User: What are we starting from, and how does the binder sit?

The target, a cytoplasmic protein from Bacillaceae: MENHVKKAHRFSLNNRKDLEKDTICGCFYCLKIFSPVEITEWWDNEDTAVCPHCGIDSVIGESSGFPITKMFLKEMHKERF

The starting nanobody, numbered sequentially along its chain: EVQLAESGGGLVEPGGSLRLSCAASGRDFSNLPMGWGRQAPGKQRELVATIIPGRPPRYVDSVKGRFTISRDNAKNTVYLQMNSLKPEDTAVYYCNAVVERGGEIGDKSWGQGTQVTVSS

Modelled complex:
């Protein structure tokens, strides 16, 4: 059975273009949900978002197609960390 | 409460090296992310490097290949080895660690900083 949580992790890499069009994103390390306009730091030649709260490159936005909820972010955290 | 104590800063010529240390206390950080940030005069603080247990370190592009983050969990200490230093690396360097509060993961805690000055 394919694990959709594992598929969601790839949307935390090289995601600047997508996040610039999003209105909501969340961090699956610290579980905070916030506006992408709060993102000020980027890895990977300014292309991968860094969470402004915890400093971890674990941000996904609504354009990923996955729910930006505390419950889903917690599932991603358990799988990845 | 969480305490982070940086050391190892100083004055160094361009091309030189320094090794920063950050001793953490108040809890066990062996399974928590730690890292370094820096603030140059008149600028906002920026993240420099982050180390998460079990994962490759991450670096801001301007220091890749020159700086190496590492940790010693037995000593609750994180290090930043800085080689090939440039005047643009001049800043106060701050250690950070992710802190849990009430079972929630999240907020960074920052140390007091150590000055690094790269000048001829």
């Amino acid at each position: 059975m394919e694990n959709h949580v594992k598929k969601a992790h790839r949307f935390s890499l090289n995601n600047r273009k997508d996040l610039e069009k999003d209105t909501i994103c969340g961090c699956f390390y610290c579980l905070k949900i916030f506006s992408p306009v709060e993102i000020t730091e980027w890895w990977d030649n300014e292309d991968t978002a860094v969470c402004p709260h915890c400093g971890i490159d674990s941000v996904i936005g609504e354009s990923s197609g996955f729910p930006i909820t505390k419950m889903f972010l917690k599932e991603m955290h358990k799988e990845r960390f | 409460e969480v305490q982070l104590a940086e050391s190892g800063g100083g004055l160094v010529e361009p091309g030189g090296s320094l090794r920063l240390s950050c001793a953490a206390s108040g809890r066990d950080f062996s399974n928590l992310p730690m890292g370094w940030g820096r603030q140059a005069p008149g600028k906002q603080r920026e993240l420099v490097a982050t180390i998460i247990p079990g994962r490759p370190p991450r670096y801001v592009d301007s220091v890749k290949g020159r700086f190496t983050i590492s940790r010693d969990n037995a000593k609750n200490t994180v290090y930043l080895q800085m080689n090939s230093l440039k005047p643009e690396d001049t800043a106060v360097y701050y250690c950070n660690a992710v802190v849990e509060r009430g079972g929630e993961i999240g907020d960074k805690s920052w140390g007091q900083g150590t000055q690094v000055t790269v000048s001829s």

Model: The nanobody covers a site made mostly of loops. Its CDR1 meets target Tyr29 and Ile56, while CDR2 reaches Trp43, Asp44, Ile56, Asp57, Arg80 and Phe81. CDR3 lies against target Tyr29, Cys30, Lys32, Cys54 and Gly55. In the framework, Leu47 and Val60 rest on target Trp43, and Leu47 and Asp61 hydrogen-bond to target Glu41 and Asn45, respectively. All structures and binding effects here come from computation, not measurement.

User: The first step combines R55N, R58P and Y59H in CDR2 with G106P in CDR3. Binder Arg55 contacts target Arg80 and Phe81, and Arg58 lies on Trp43 and forms salt bridges with Asp44 and Asp57. Binder Tyr59 and Gly106 only graze the target. What happens?

Model: The set is predicted to be severely damaging, and no reliable pose emerges. Lost salt bridges or two backbone-restricting prolines could be responsible, but their effects cannot be separated.

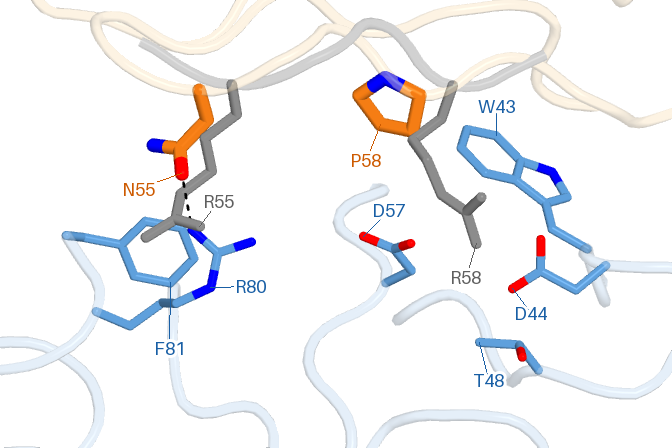
Binder R58P and R55N near target Trp43, Asp44, Asp57, Arg80 and Phe81, with old side chains gray, new ones orange and target residues blue. Here and below, any dashes link polar atoms that lie close in one sampled model; the description keeps to bonds found in a majority of the models.

User: What about I105E, in CDR3? The isoleucine rests on target Tyr29 and Cys30.

Model: It is predicted to be tolerated, with no real gain. Glu105 trades those contacts for a salt bridge with target Lys70, perhaps an even exchange, though other contacts shift too. The starting design remains the current lead.

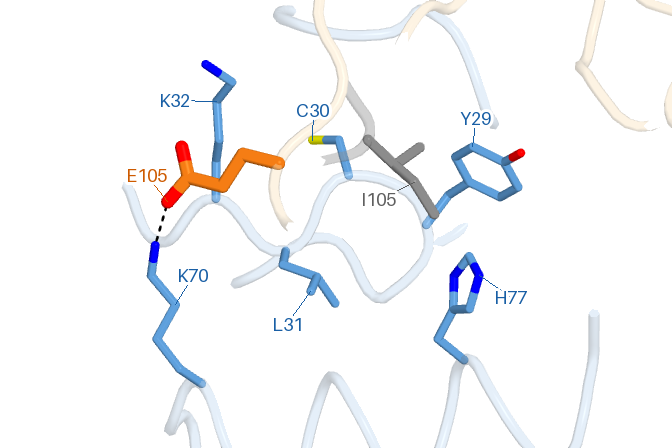
Binder I105E with target Tyr29, Cys30, Lys32 and Lys70.

User: Next come P33N in CDR1 and I105M, G106A and D107Q in CDR3. Binder Pro33 sits against target Tyr29 and Ile56, Ile105 against Tyr29 and Cys30, and Gly106 skims His53 and Cys54. Binder Asp107 pairs with target Lys32.

Model: Together they are predicted to destabilize the complex greatly, leaving no trustworthy placement. Removing both the proline ring and a charge pair may contribute, but no single mutation can be blamed.

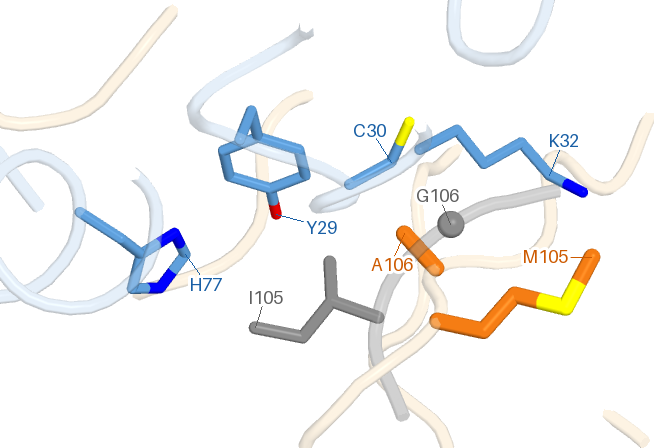
Binder I105M and G106A beside target Tyr29, Cys30, Lys32 and His77.

User: And P33I alone, replacing that proline against target Tyr29 and Ile56?

Model: This is predicted to be highly damaging. Ile33 keeps only Tyr29, and binder Ile52 also leaves target Ile56, despite new contacts elsewhere. Proline's compact ring probably fits this spot or holds CDR1 in shape in a way a branched hydrophobic side chain cannot.

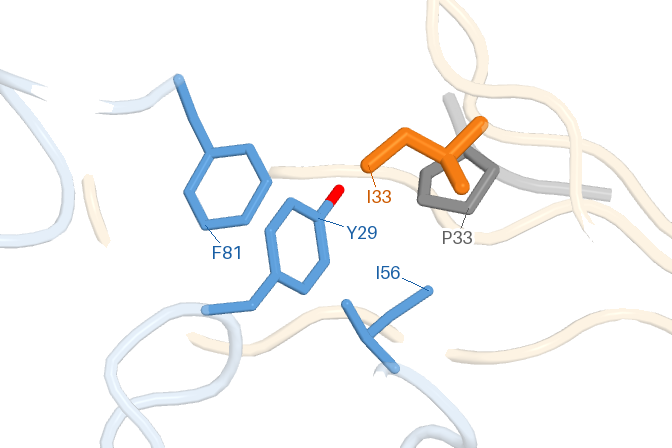
Binder P33I with target Tyr29, Ile56 and Phe81.

User: Suppose we combine R55N, R58F, Y59F and I105L. The binder arginines engage target Arg80 and Phe81, and Trp43, Asp44 and Asp57, respectively. Binder Tyr59 brushes Trp43, and Ile105 meets Tyr29 and Cys30.

Model: That combination is predicted to destabilize the complex severely, with no dependable pose. Phenylalanine might suit target Trp43 but cannot pair with the aspartates, which is one possible cause among several.

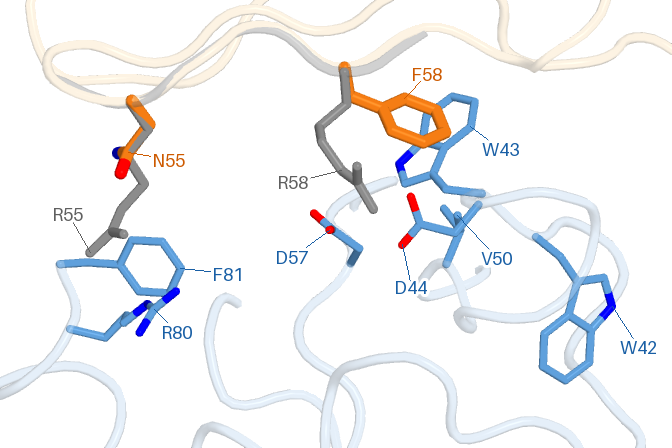
Binder R58F and R55N, laid onto the earlier design's pose, near target Trp43, Asp44, Asp57, Arg80 and Phe81.

User: How does I52Y fare in CDR2, where isoleucine touches target Ile56?

Model: The mutation is predicted to be roughly neutral. Tyr52 makes no lasting target contact, while binder Leu47 gains target Val50 and binder Val60 loses Trp43. The original contact seems dispensable, and the current lead is unchanged.

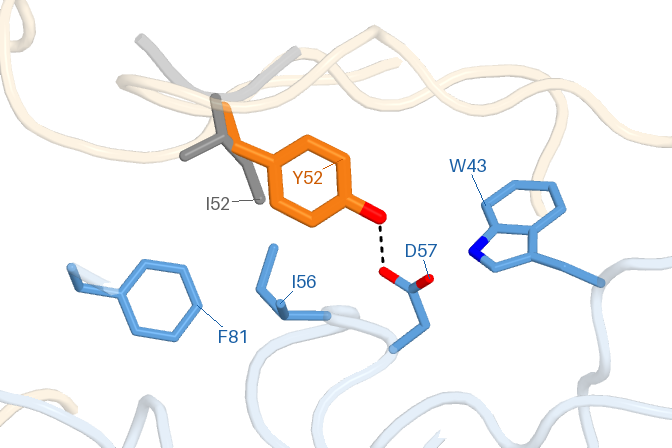
Binder I52Y near target Trp43, Ile56, Asp57 and Phe81.

User: What does K108M do? This CDR3 lysine lies along target Cys54 and Gly55.

Model: It is predicted to stabilize the complex, and the variant becomes the current lead. Met108 keeps both contacts and adds a backbone-to-backbone hydrogen bond with target His53. Binder Thr50 now hydrogen-bonds to the backbone of target Gly55, and binder Asp61 and Lys64 engage target Asp44. An uncharged side chain may settle against this loop more easily, since it has no charge to keep hydrated.

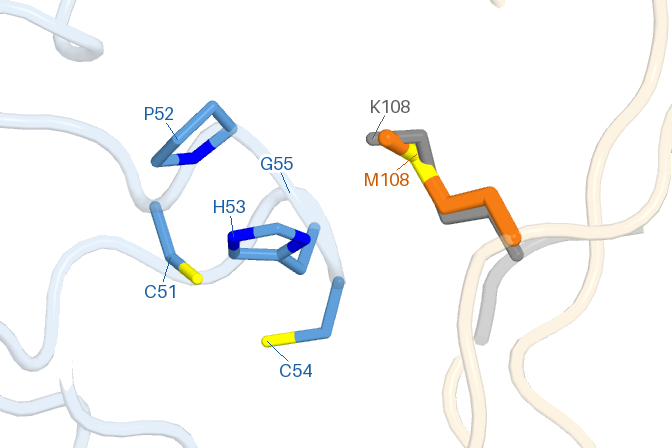
Binder K108M beside the target stretch from Cys51 to Gly55.

User: On that background, consider T50S, R55S, R58K and D107N. Binder Thr50 bonds to target Gly55, Arg55 lies on Arg80 and Phe81, Arg58 engages Trp43, Asp44 and Asp57, and Asp107 contacts Lys32 and His53.

Model: These are predicted to be very damaging, and no convincing pose is found. Several look conservative, but lysine lacks arginine's broad, flat tip, and asparagine lacks aspartate's charge. Which loss matters most is unresolved.

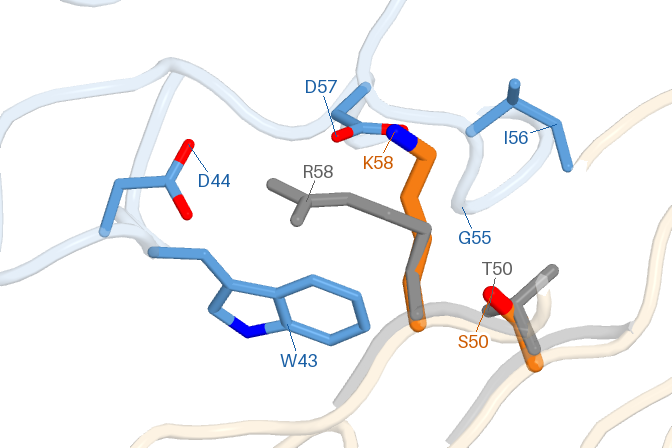
Binder R58K and T50S, laid onto the earlier design's pose, near target Trp43, Asp44, Gly55, Ile56 and Asp57.

User: And P53E? This CDR2 proline has no steady contact with the target.

Model: Little changes, as the mutation is predicted to be tolerated. Glu53 also stays clear of the target, so its charge presumably has no partner there. It is not kept at this step.

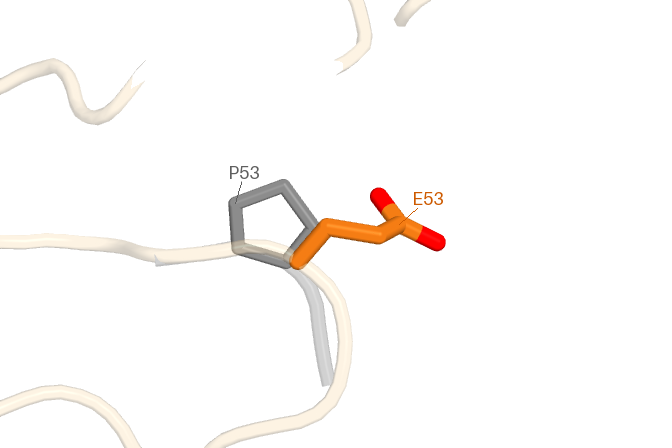
Binder P53E, with no target residue close enough to draw.

User: What of N31Y in CDR1, where asparagine just brushes target Tyr29?

Model: It is predicted to make essentially no difference. Tyr31 is just as marginal a neighbor of Tyr29, so the ring apparently finds no useful packing. The current lead stays.

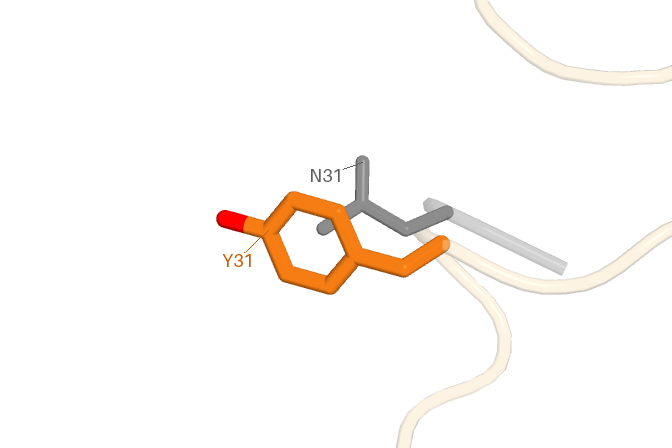
Binder N31Y, with no target residue near enough to be shown.

User: Now take N31V, L32G, I52L and P53E together. Binder Asn31 grazes target Tyr29 and Ile52 touches Ile56, while Leu32 and Pro53 have no regular partner.

Model: The group is predicted to be advantageous, and all four are carried into the current lead. Leu52 spans target Tyr29, Ile56 and Phe81, Gly32 skims Tyr29, and Val31 and Glu53 stay clear. Binder Asp107 gains a hydrogen bond to target His53, while a few contacts disappear, including Thr50's bond to target Gly55. Fuller coverage of the hydrophobic patch or a more flexible CDR1 could explain the gain. P53E did little alone, and the others are not isolated.

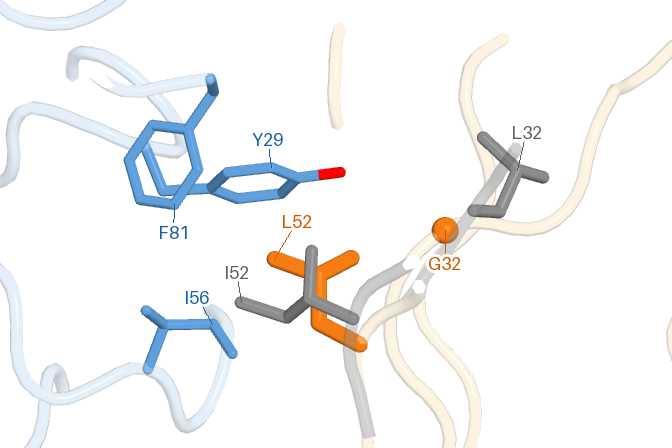
Binder I52L and L32G with target Tyr29, Ile56 and Phe81.

User: From there, what about G32S, L52V, R55K and D107G? Binder Gly32 skims target Tyr29, and Leu52 covers Tyr29, Ile56 and Phe81. Binder Arg55 touches Phe81 near Arg80, and Asp107 holds Lys32 and His53.

Model: This step is predicted to destabilize the complex. Ser32 and Val52 keep their predecessors' contacts, and Lys55 adds a salt bridge with target Asp57. However, Gly107 loses Lys32 and hardly reaches His53, and binder Ile105's backbone hydrogen bond to target Lys32 goes too. That makes D107G a likely, though unproven, cause.

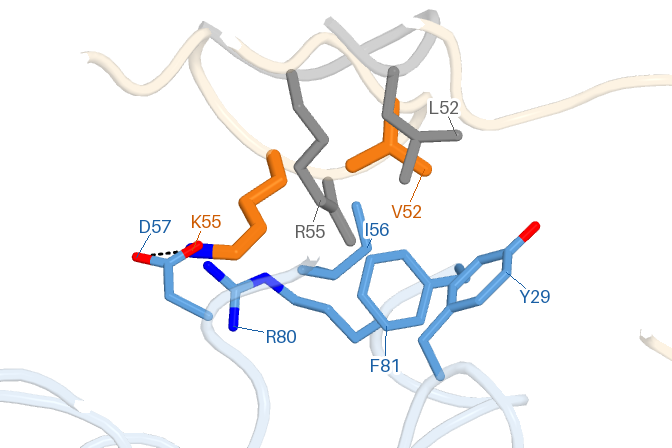
Binder R55K and L52V among target Tyr29, Ile56, Asp57, Arg80 and Phe81.

User: How about Y59L, at the CDR2 tyrosine that only brushes target Trp43?

Model: The swap is predicted to be tolerated, without benefit, and is not kept. Leu59 touches Trp43 just as lightly, suggesting the aromatic ring contributes little.

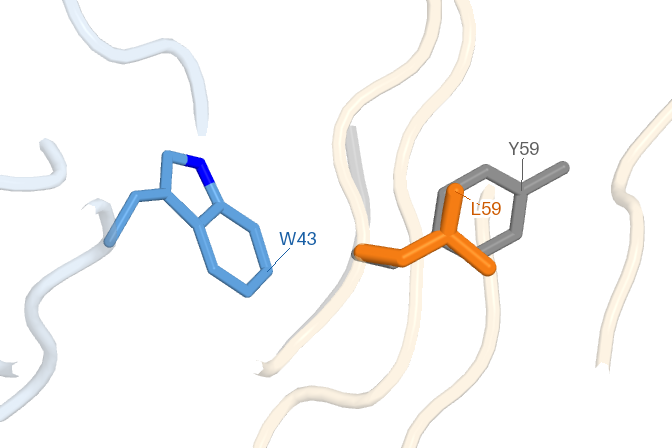
Binder Y59L next to target Trp43.

User: What if D107A is made alone? The aspartate has a salt bridge to target Lys32 and a hydrogen bond to His53.

Model: That is predicted to be damaging. Ala107 makes neither interaction and only grazes His53, and binder Ile105 again loses its backbone bond to Lys32. The carboxylate probably anchors this part of CDR3, which also fits the result for the set containing D107G.

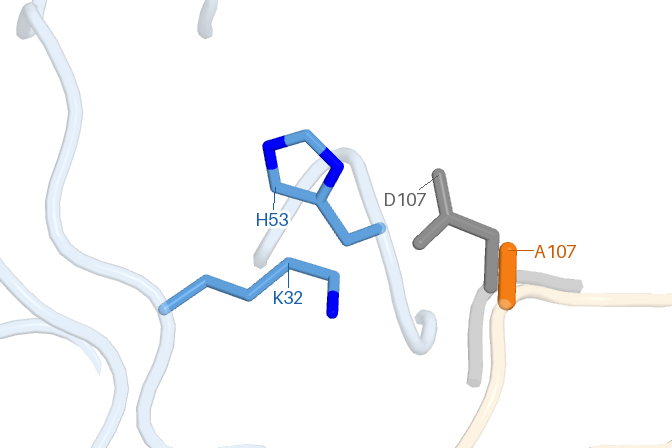
Binder D107A with target Lys32 and His53.

User: And R55F? The binder arginine rests on target Phe81, close to the similarly charged Arg80.

Model: It is predicted to leave the complex about as stable as before. Phe55 lies against both residues, yet removing the like-charge pairing brings no clear gain. The position seems not to need a charge, and the current lead keeps Arg55.

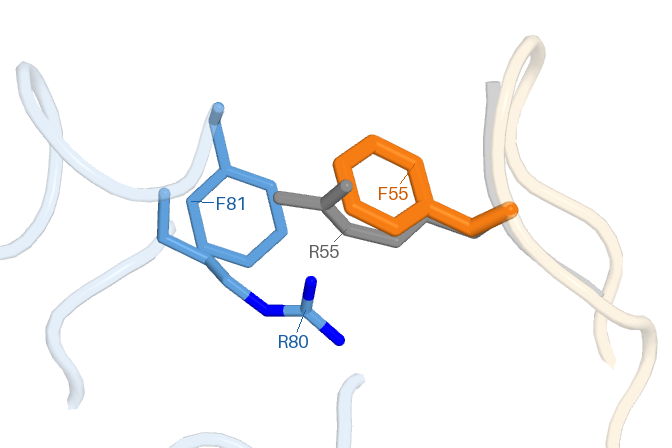
Binder R55F beside target Arg80 and Phe81.

User: What happens with P56R, at a CDR2 proline with no consistent target contact?

Model: This mutation is predicted to be neutral and is not adopted. Arg56 finds no steady partner either, presumably because it sits outside the interface.

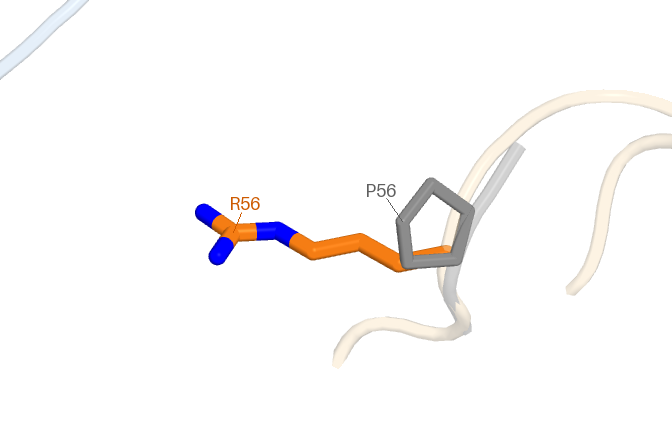
Binder P56R, with no target residue within drawing distance.

User: And R58Q? Binder Arg58 lies on target Trp43 and pairs with Asp44 and Asp57.

Model: The change is predicted to destabilize the complex strongly. Gln58 still touches Trp43, but both salt bridges vanish, so polarity without charge appears insufficient. This may partly explain the earlier sets that replaced Arg58, although the set with lysine hints that charge alone may not suffice either.

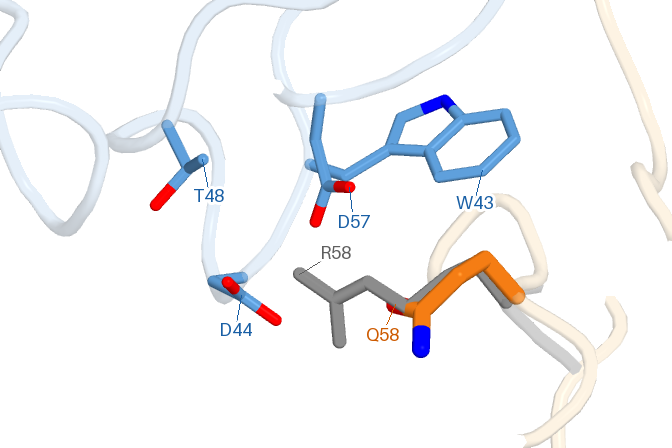
Binder R58Q with target Trp43, Asp44, Thr48 and Asp57.

User: Which design comes out best overall?

Model: The one carrying N31V, L32G, I52L, P53E and K108M. It is predicted to bind far better than the starting design, with a confidently modelled interface.

Its sequence is: EVQLAESGGGLVEPGGSLRLSCAASGRDFSVGPMGWGRQAPGKQRELVATILEGRPPRYVDSVKGRFTISRDNAKNTVYLQMNSLKPEDTAVYYCNAVVERGGEIGDMSWGQGTQVTVSS

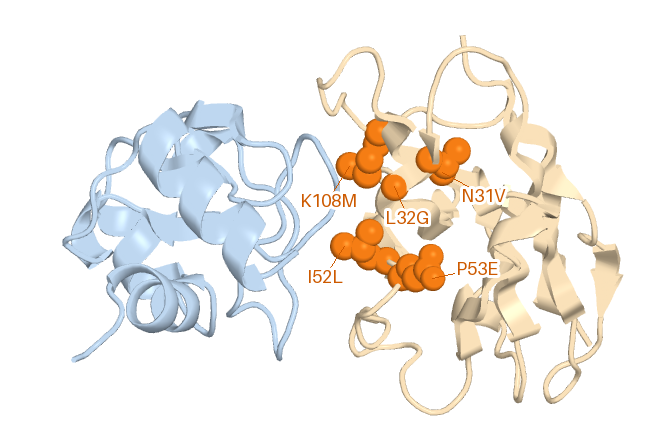
The whole final complex, with the target pale blue, the binder pale orange and side chains that differ from the start as orange spheres.

User: So what does this target want from a binder?

Model: The predictions favor two charged anchors: binder Arg58 against target Asp44, Asp57 and Trp43, and binder Asp107 against target Lys32 and His53. They also favor Pro33 on target Tyr29 and Ile56, and uncharged Met108 along target His53 to Gly55. Leu52 covers the hydrophobic patch of target Tyr29, Ile56 and Phe81, although its benefit appears only in combination. Framework Leu47, Val60 and Asp61 keep their contacts with target Glu41, Trp43 and Asn45, but their importance is untested.

Binder positions 31, 53, 55, 56, 59 and 105 each accept the single substitution tried, with no clear gain. The predictions argue against neutralizing either charged anchor or exchanging Pro33 for a bulkier, branched side chain.